Changing a nanobody against a DUF493 domain-containing protein

The target is a DUF493 domain-containing protein from Deferribacter: MNINIDEVIEFPTLYTFKIIGINTEIFKNKVILLFQNKKNKNLKFNLSKSNKYLSVTVEVEVINKDELFEIYKKIKNIQGVTYFL

The starting binder is this nanobody, numbered sequentially along its chain: EVQLVESGGGLVQAGGSLRLSCAASGSISKYLNLGWYRQAPGKQRVVVASIILFEIINYSNSVKGRFTISRDNAKNTVYLQMNSLKPEDTAVYYCWLNKHLTKEYWGQGTQVTVSS

Every structure and every effect on binding described here comes from computation, and none is measured.

We begin with I56L, in the binder's CDR2 loop, where Ile56 rests against the target's Phe69, Tyr72 and Phe84. The change is predicted to be tolerated, without a gain, so the starting design remains our baseline. Leucine loses Phe84, while binder Ser50 gains a backbone hydrogen bond to target Tyr83, and the two effects may offset each other.

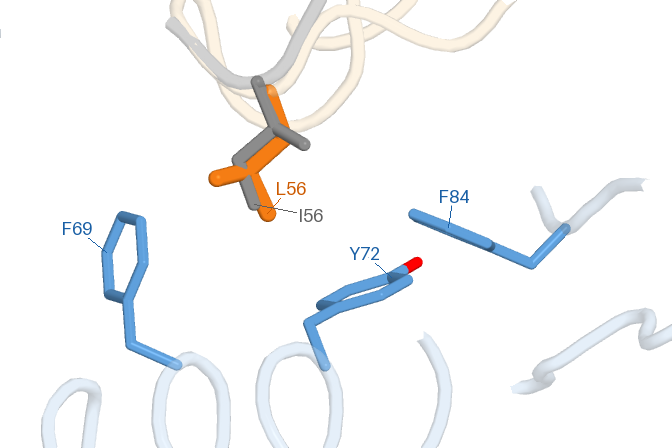
I56L beside target Phe69, Tyr72 and Phe84, with the old side chain gray, the new one orange and target residues blue. In every panel, a dashed line is a polar contact in that particular model; a bond that most other predictions lack is treated as absent in the text.

In CDR3 we have L101I, at a leucine that only grazes target Thr16. Predicted binding is about the same, and the baseline stays. Isoleucine sits more firmly against Thr16, but that contact seems to add little.

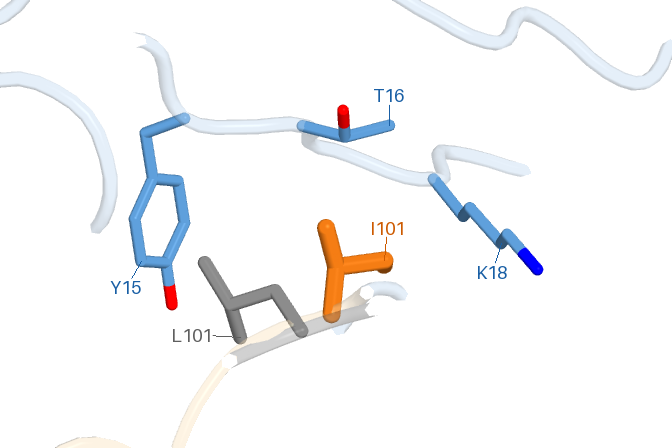
L101I near target Tyr15, Thr16 and Lys18.

F54G removes a CDR2 aromatic ring that lies against the target's Ile3, Ile5 and Val8. This is predicted to improve binding, and the variant becomes the baseline. Glycine keeps just a faint contact with Ile3, so the contacts do not explain the gain. Perhaps the ring crowds this end of the target, or glycine lets the loop turn more comfortably.

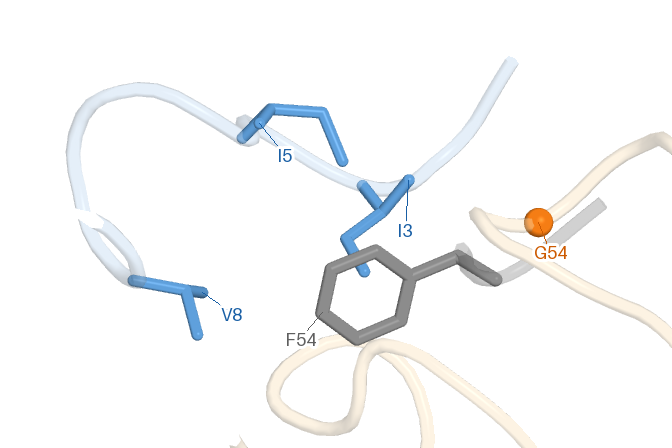
F54G with target Ile3, Ile5 and Val8.

Now consider S29Q+K99F+H100V. Ser29 in CDR1 brushes target Asn2 and Ile3; in CDR3, Lys99 has no consistent partner and His100 leans on target Tyr15. The combination is expected to hurt, and we leave it behind. Gln29 skims Ile3, Phe99 reaches target Val8, and Val100 meets target Ile9 instead of Tyr15. Losing the histidine's contact may outweigh the new nonpolar ones, though we cannot single out any change.

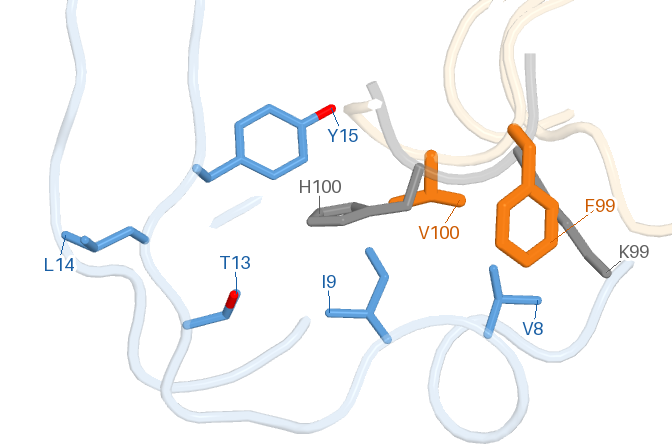
H100V and K99F among target Val8, Ile9, Thr13, Leu14 and Tyr15.

L32K puts a lysine in CDR1, where Leu32 sits against the target's Val8 and Ile9. It is computed to be unfavorable, so leucine stays. Lys32 makes only glancing contact with target Ile3 and Val8. A charged tip prefers water, which probably makes it a poor match for this greasy patch.

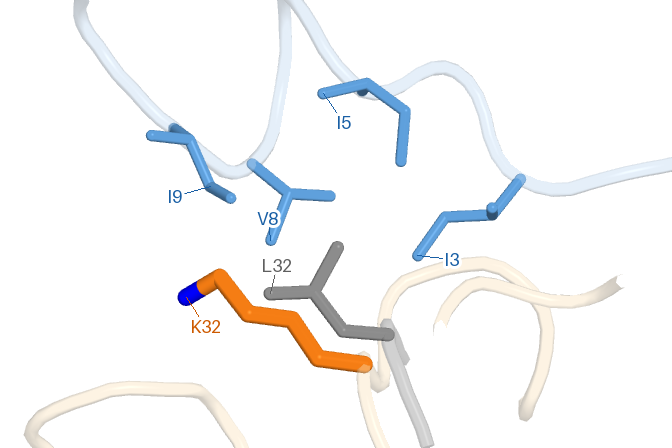
L32K beside target Ile3, Ile5, Val8 and Ile9.

With S29Y, we return to the CDR1 serine that lightly touches target Asn2 and Ile3. The change is expected to make little difference and is not carried forward. Tyrosine lies against Ile3 and hydrogen-bonds to the backbone of target Asn4. Added contacts, we see, need not bring a predicted benefit.

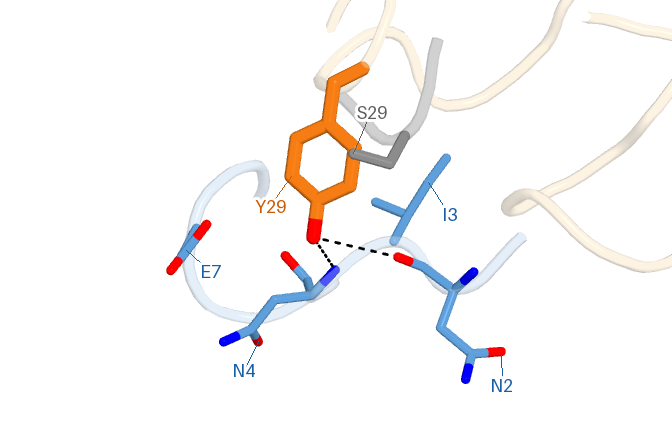
S29Y with target Asn2, Ile3, Asn4 and Glu7.

E55W replaces a CDR2 glutamate that contacts the target's Met1 and Phe69. It is predicted to impair binding, and we keep Glu55. The variant cannot be placed reliably on the target, so we have no new contacts to read. The bulky indole may simply be hard to accommodate.

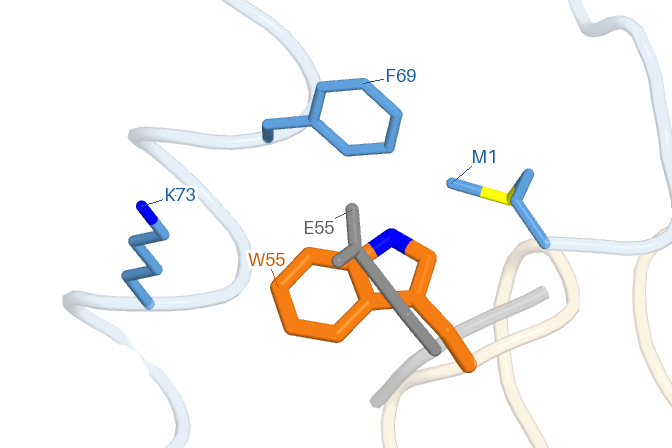
E55W near target Met1, Phe69 and Lys73.

L32V shortens the CDR1 side chain that meets target Val8 and Ile9. This is expected to help, and it joins the baseline. Valine holds on to both neighbors and also engages target Ile3. Taken with the lysine variant, this suggests that a compact, nonpolar side chain lets the patch settle closely around the loop.

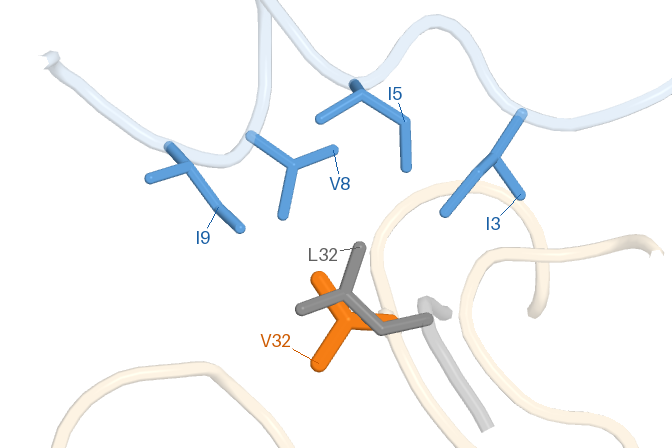
L32V among target Ile3, Ile5, Val8 and Ile9.

Next is L101F, at the CDR3 leucine that now skims target Thr13 and Leu14. The change is predicted to be damaging and is dropped. Yet the ring spreads across target Leu14, Tyr15 and Thr16, so lost contact is no explanation. Fitting a rigid ring against this strand might strain the loop.

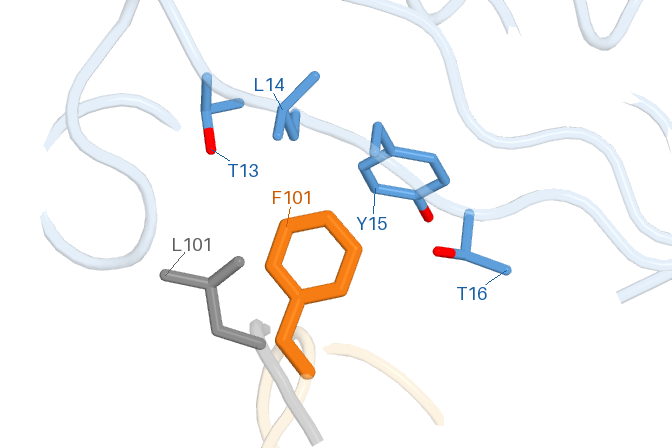
L101F alongside target Thr13, Leu14, Tyr15 and Thr16.

S50D alters a CDR2 serine that hydrogen-bonds to target Tyr83 through both backbone and side chain. The effect is computed to be unfavorable, leaving the baseline as it is. Aspartate still hydrogen-bonds to Tyr83 and presses against it, but binder Asn73 loses its hydrogen bond to the backbone of target Met1. One plausible cost is partly burying a negative charge.

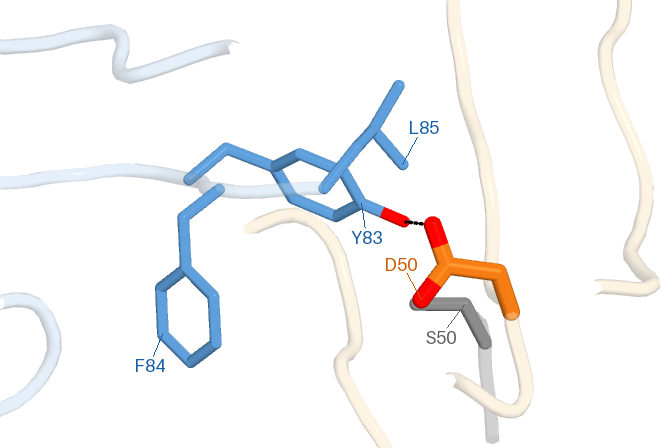
S50D with target Tyr83, Phe84 and Leu85.

N33P brings proline into CDR1, at an asparagine that has only slight contact with target Tyr15. It is predicted to impair binding severely, so Asn33 remains. No dependable arrangement of the complex emerges. Proline restricts the backbone and lacks an amide hydrogen, so it may disturb the nanobody's own structure.

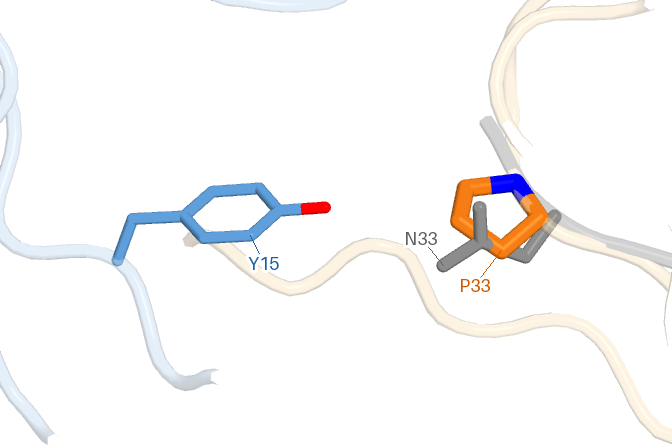
N33P near target Tyr15.

K30R exchanges one positive residue for another in CDR1, where Lys30 just reaches target Val8. The swap is computed to be neutral, and lysine stays. Arginine makes the same marginal contact, which suggests that the target hardly distinguishes them.

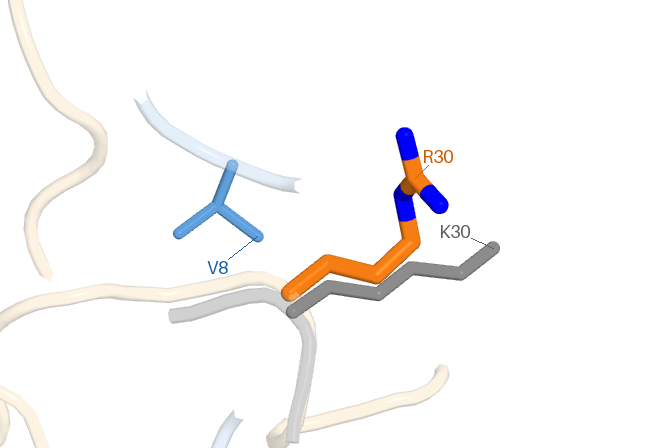
K30R beside target Val8.

I56L now comes up on a baseline carrying F54G+L32V, with binder Ile56 still against target Phe69, Tyr72 and Phe84. Here it is expected to hurt, and we retain isoleucine. Leucine again loses Phe84, this time with no hydrogen bond gained elsewhere. Isoleucine's branching seems better suited to spanning these rings, and the cost of replacing it appears to depend on the rest of the binder.

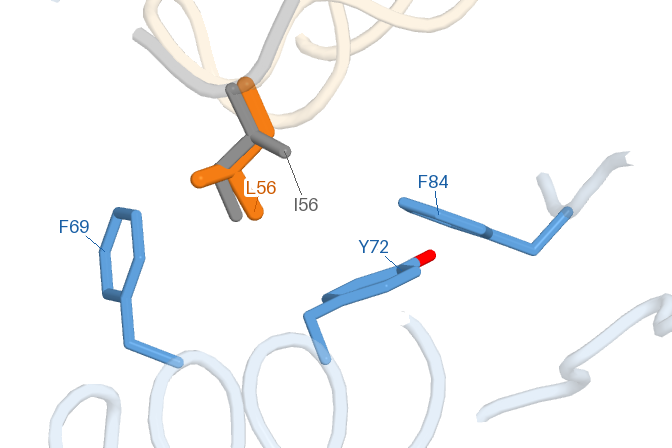
I56L with target Phe69, Tyr72 and Phe84.

N58S trims a CDR2 asparagine that lies along target Tyr83 and Phe84 and hydrogen-bonds to the Phe84 backbone. The change is predicted to be advantageous, and we carry it forward. Serine preserves those interactions. Elsewhere, binder Asn33 gains contact with target Leu85 and binder Asn61 with target Thr82, although binder Ser50 loses its backbone hydrogen bond to Tyr83. The smaller residue may let the nanobody sit closer to this strand.

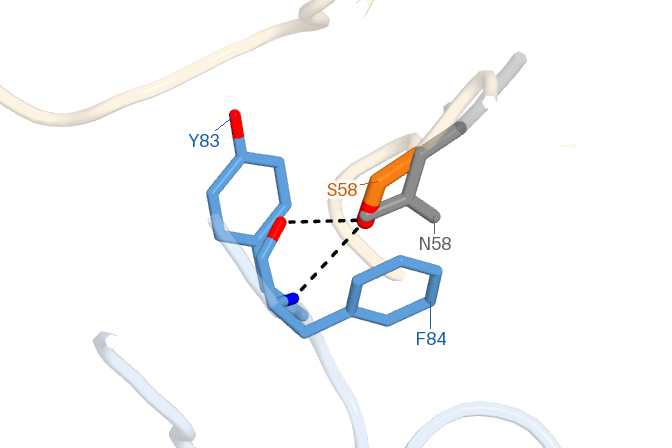
N58S beside target Tyr83 and Phe84.

S29T adds a methyl group to the CDR1 serine, which at this point grazes target Ile3 and Val8. Binding is predicted to improve, giving us a new baseline. Threonine nestles against Ile3, while binder His100 loses contact with target Thr13. Since tyrosine also reaches Ile3 without benefit, the advantage may lie in doing so with a small, branched side chain.

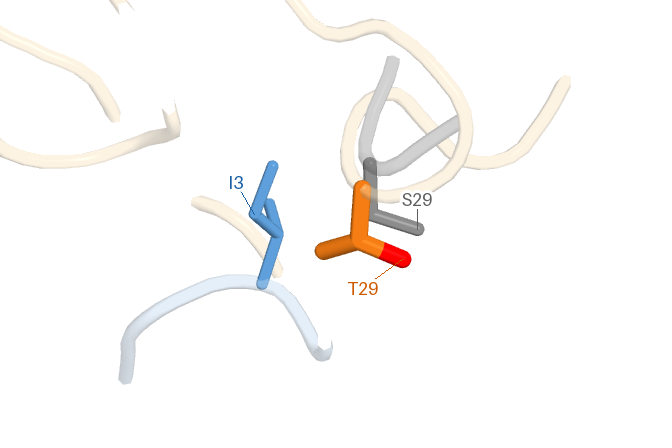
S29T next to target Ile3.

N98K+L101R+T102G reworks CDR3, where Leu101 brushes target Thr13 and Leu14, and neither Asn98 nor Thr102 has a lasting target contact. Together the changes are computed to be favorable, and all enter the baseline. Arg101 lies against Leu14 and forms a salt bridge with target Glu59, and binder His100 regains Thr13. Lys98 and Gly102 find no regular partner. Arginine's long stem and charged tip plausibly suit a leucine beside a glutamate, but no variant isolates its contribution.

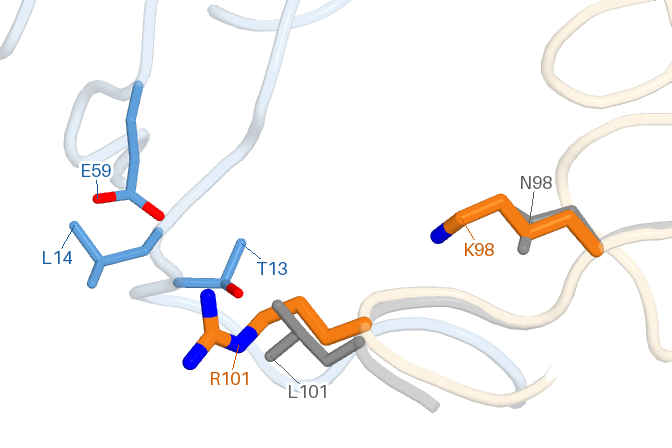
L101R and N98K with target Thr13, Leu14 and Glu59.

Y31G takes away a CDR1 ring that only faintly touches target Ile3. It is predicted to be highly damaging, and tyrosine stays. Glycine has no stable contact, and the pose shifts: binder Thr29 loses Ile3, binder Val32 loses target Val8 and Ile9, and binder Leu53 picks up target Ile9 and Tyr15. Tyr31 probably braces the loop so that its neighbors can engage.

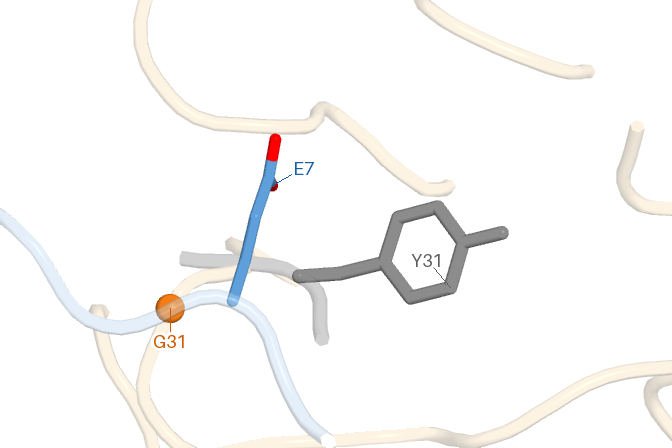
Y31G near target Glu7, with the old binder laid onto the new pose.

S50I places a nonpolar residue at the CDR2 serine that hydrogen-bonds to target Tyr83. This is predicted to be tolerated, with no advantage, so the baseline holds. Isoleucine makes no persistent contact, and binder Ser58 no longer rests on Tyr83. The hydrogen bond thus looks dispensable, which fits the idea that aspartate's difficulty here is its charge.

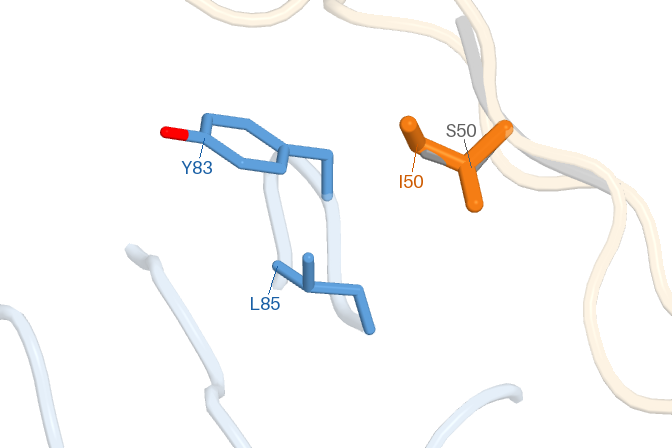
S50I with target Tyr83 and Leu85.

S58P changes the CDR2 serine that contacts target Tyr83 and Phe84 and hydrogen-bonds to the latter's backbone. It is expected to hurt greatly and is set aside. Proline keeps none of these contacts, and binder Asn61 loses target Thr82. Unlike asparagine and serine, proline cannot donate a hydrogen bond, and its ring may also distort the backbone facing the target's strand.

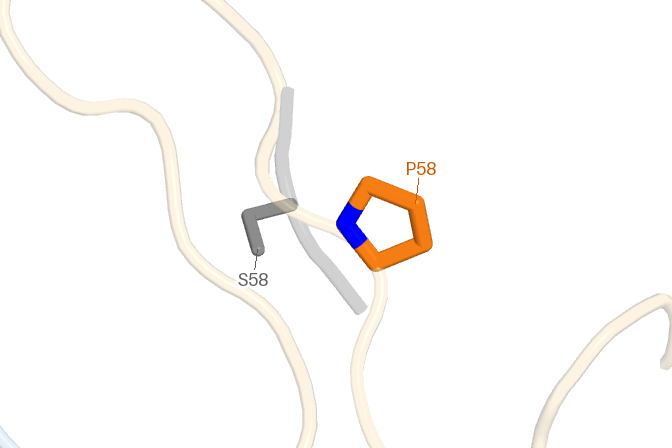
S58P with the old binder laid onto the new pose and no target residue close enough to draw.

The best design overall therefore carries S29T+L32V+F54G+N58S+N98K+L101R+T102G. It is predicted to bind far better than the starting nanobody, and its interface is modelled with confidence.

Here is its sequence: EVQLVESGGGLVQAGGSLRLSCAASGSITKYVNLGWYRQAPGKQRVVVASIILGEIISYSNSVKGRFTISRDNAKNTVYLQMNSLKPEDTAVYYCWLKKHRGKEYWGQGTQVTVSS

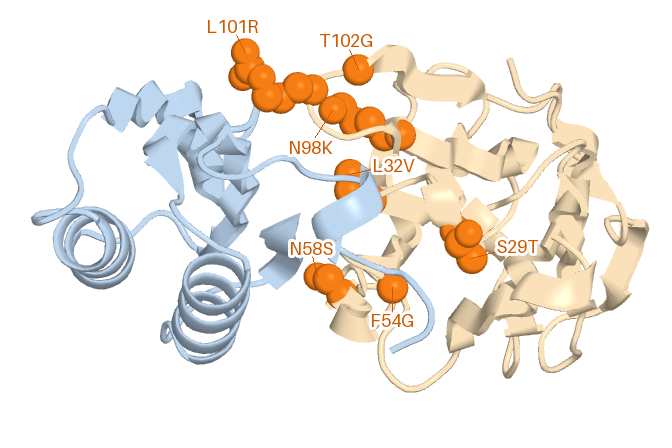
The whole final complex, with the target pale blue, the binder pale orange and side chains that differ from the start as orange spheres.

So what does this target want? The predictions favor a largely hydrophobic interface built around CDR2. Binder Ile52, Leu53 and Ile56 together cover the target's helical Ile5, Leu68, Phe69 and Tyr72 and its strand residues Phe84 and Leu85. Binder Val47, Asn61 and Trp96 meet target Tyr83, Thr82 and Leu85, respectively. Of these binder positions only 56 is varied, and isoleucine is the safer choice there. Binder position 58 does best with a small residue that can hydrogen-bond to the target's Phe84 backbone, and glycine is preferred over phenylalanine at 54.

Around that core, the predictions favor compact, branched side chains in CDR1: Thr29 against target Ile3 and Val32 against target Val8 and Ile9, with binder Tyr31 retained as a likely support. In CDR3 they favor His100 against target Ile9, Thr13 and Tyr15, and Arg101 paired with target Glu59, though the evidence for both comes from combined changes.

They argue most strongly against proline at binder positions 33 and 58 and glycine at 31, and also against lysine at 32, aspartate at 50, tryptophan at 55 and phenylalanine at 101. On this surface, predicted binding seems to benefit more from a close fit and well-supported loops than from added bulk.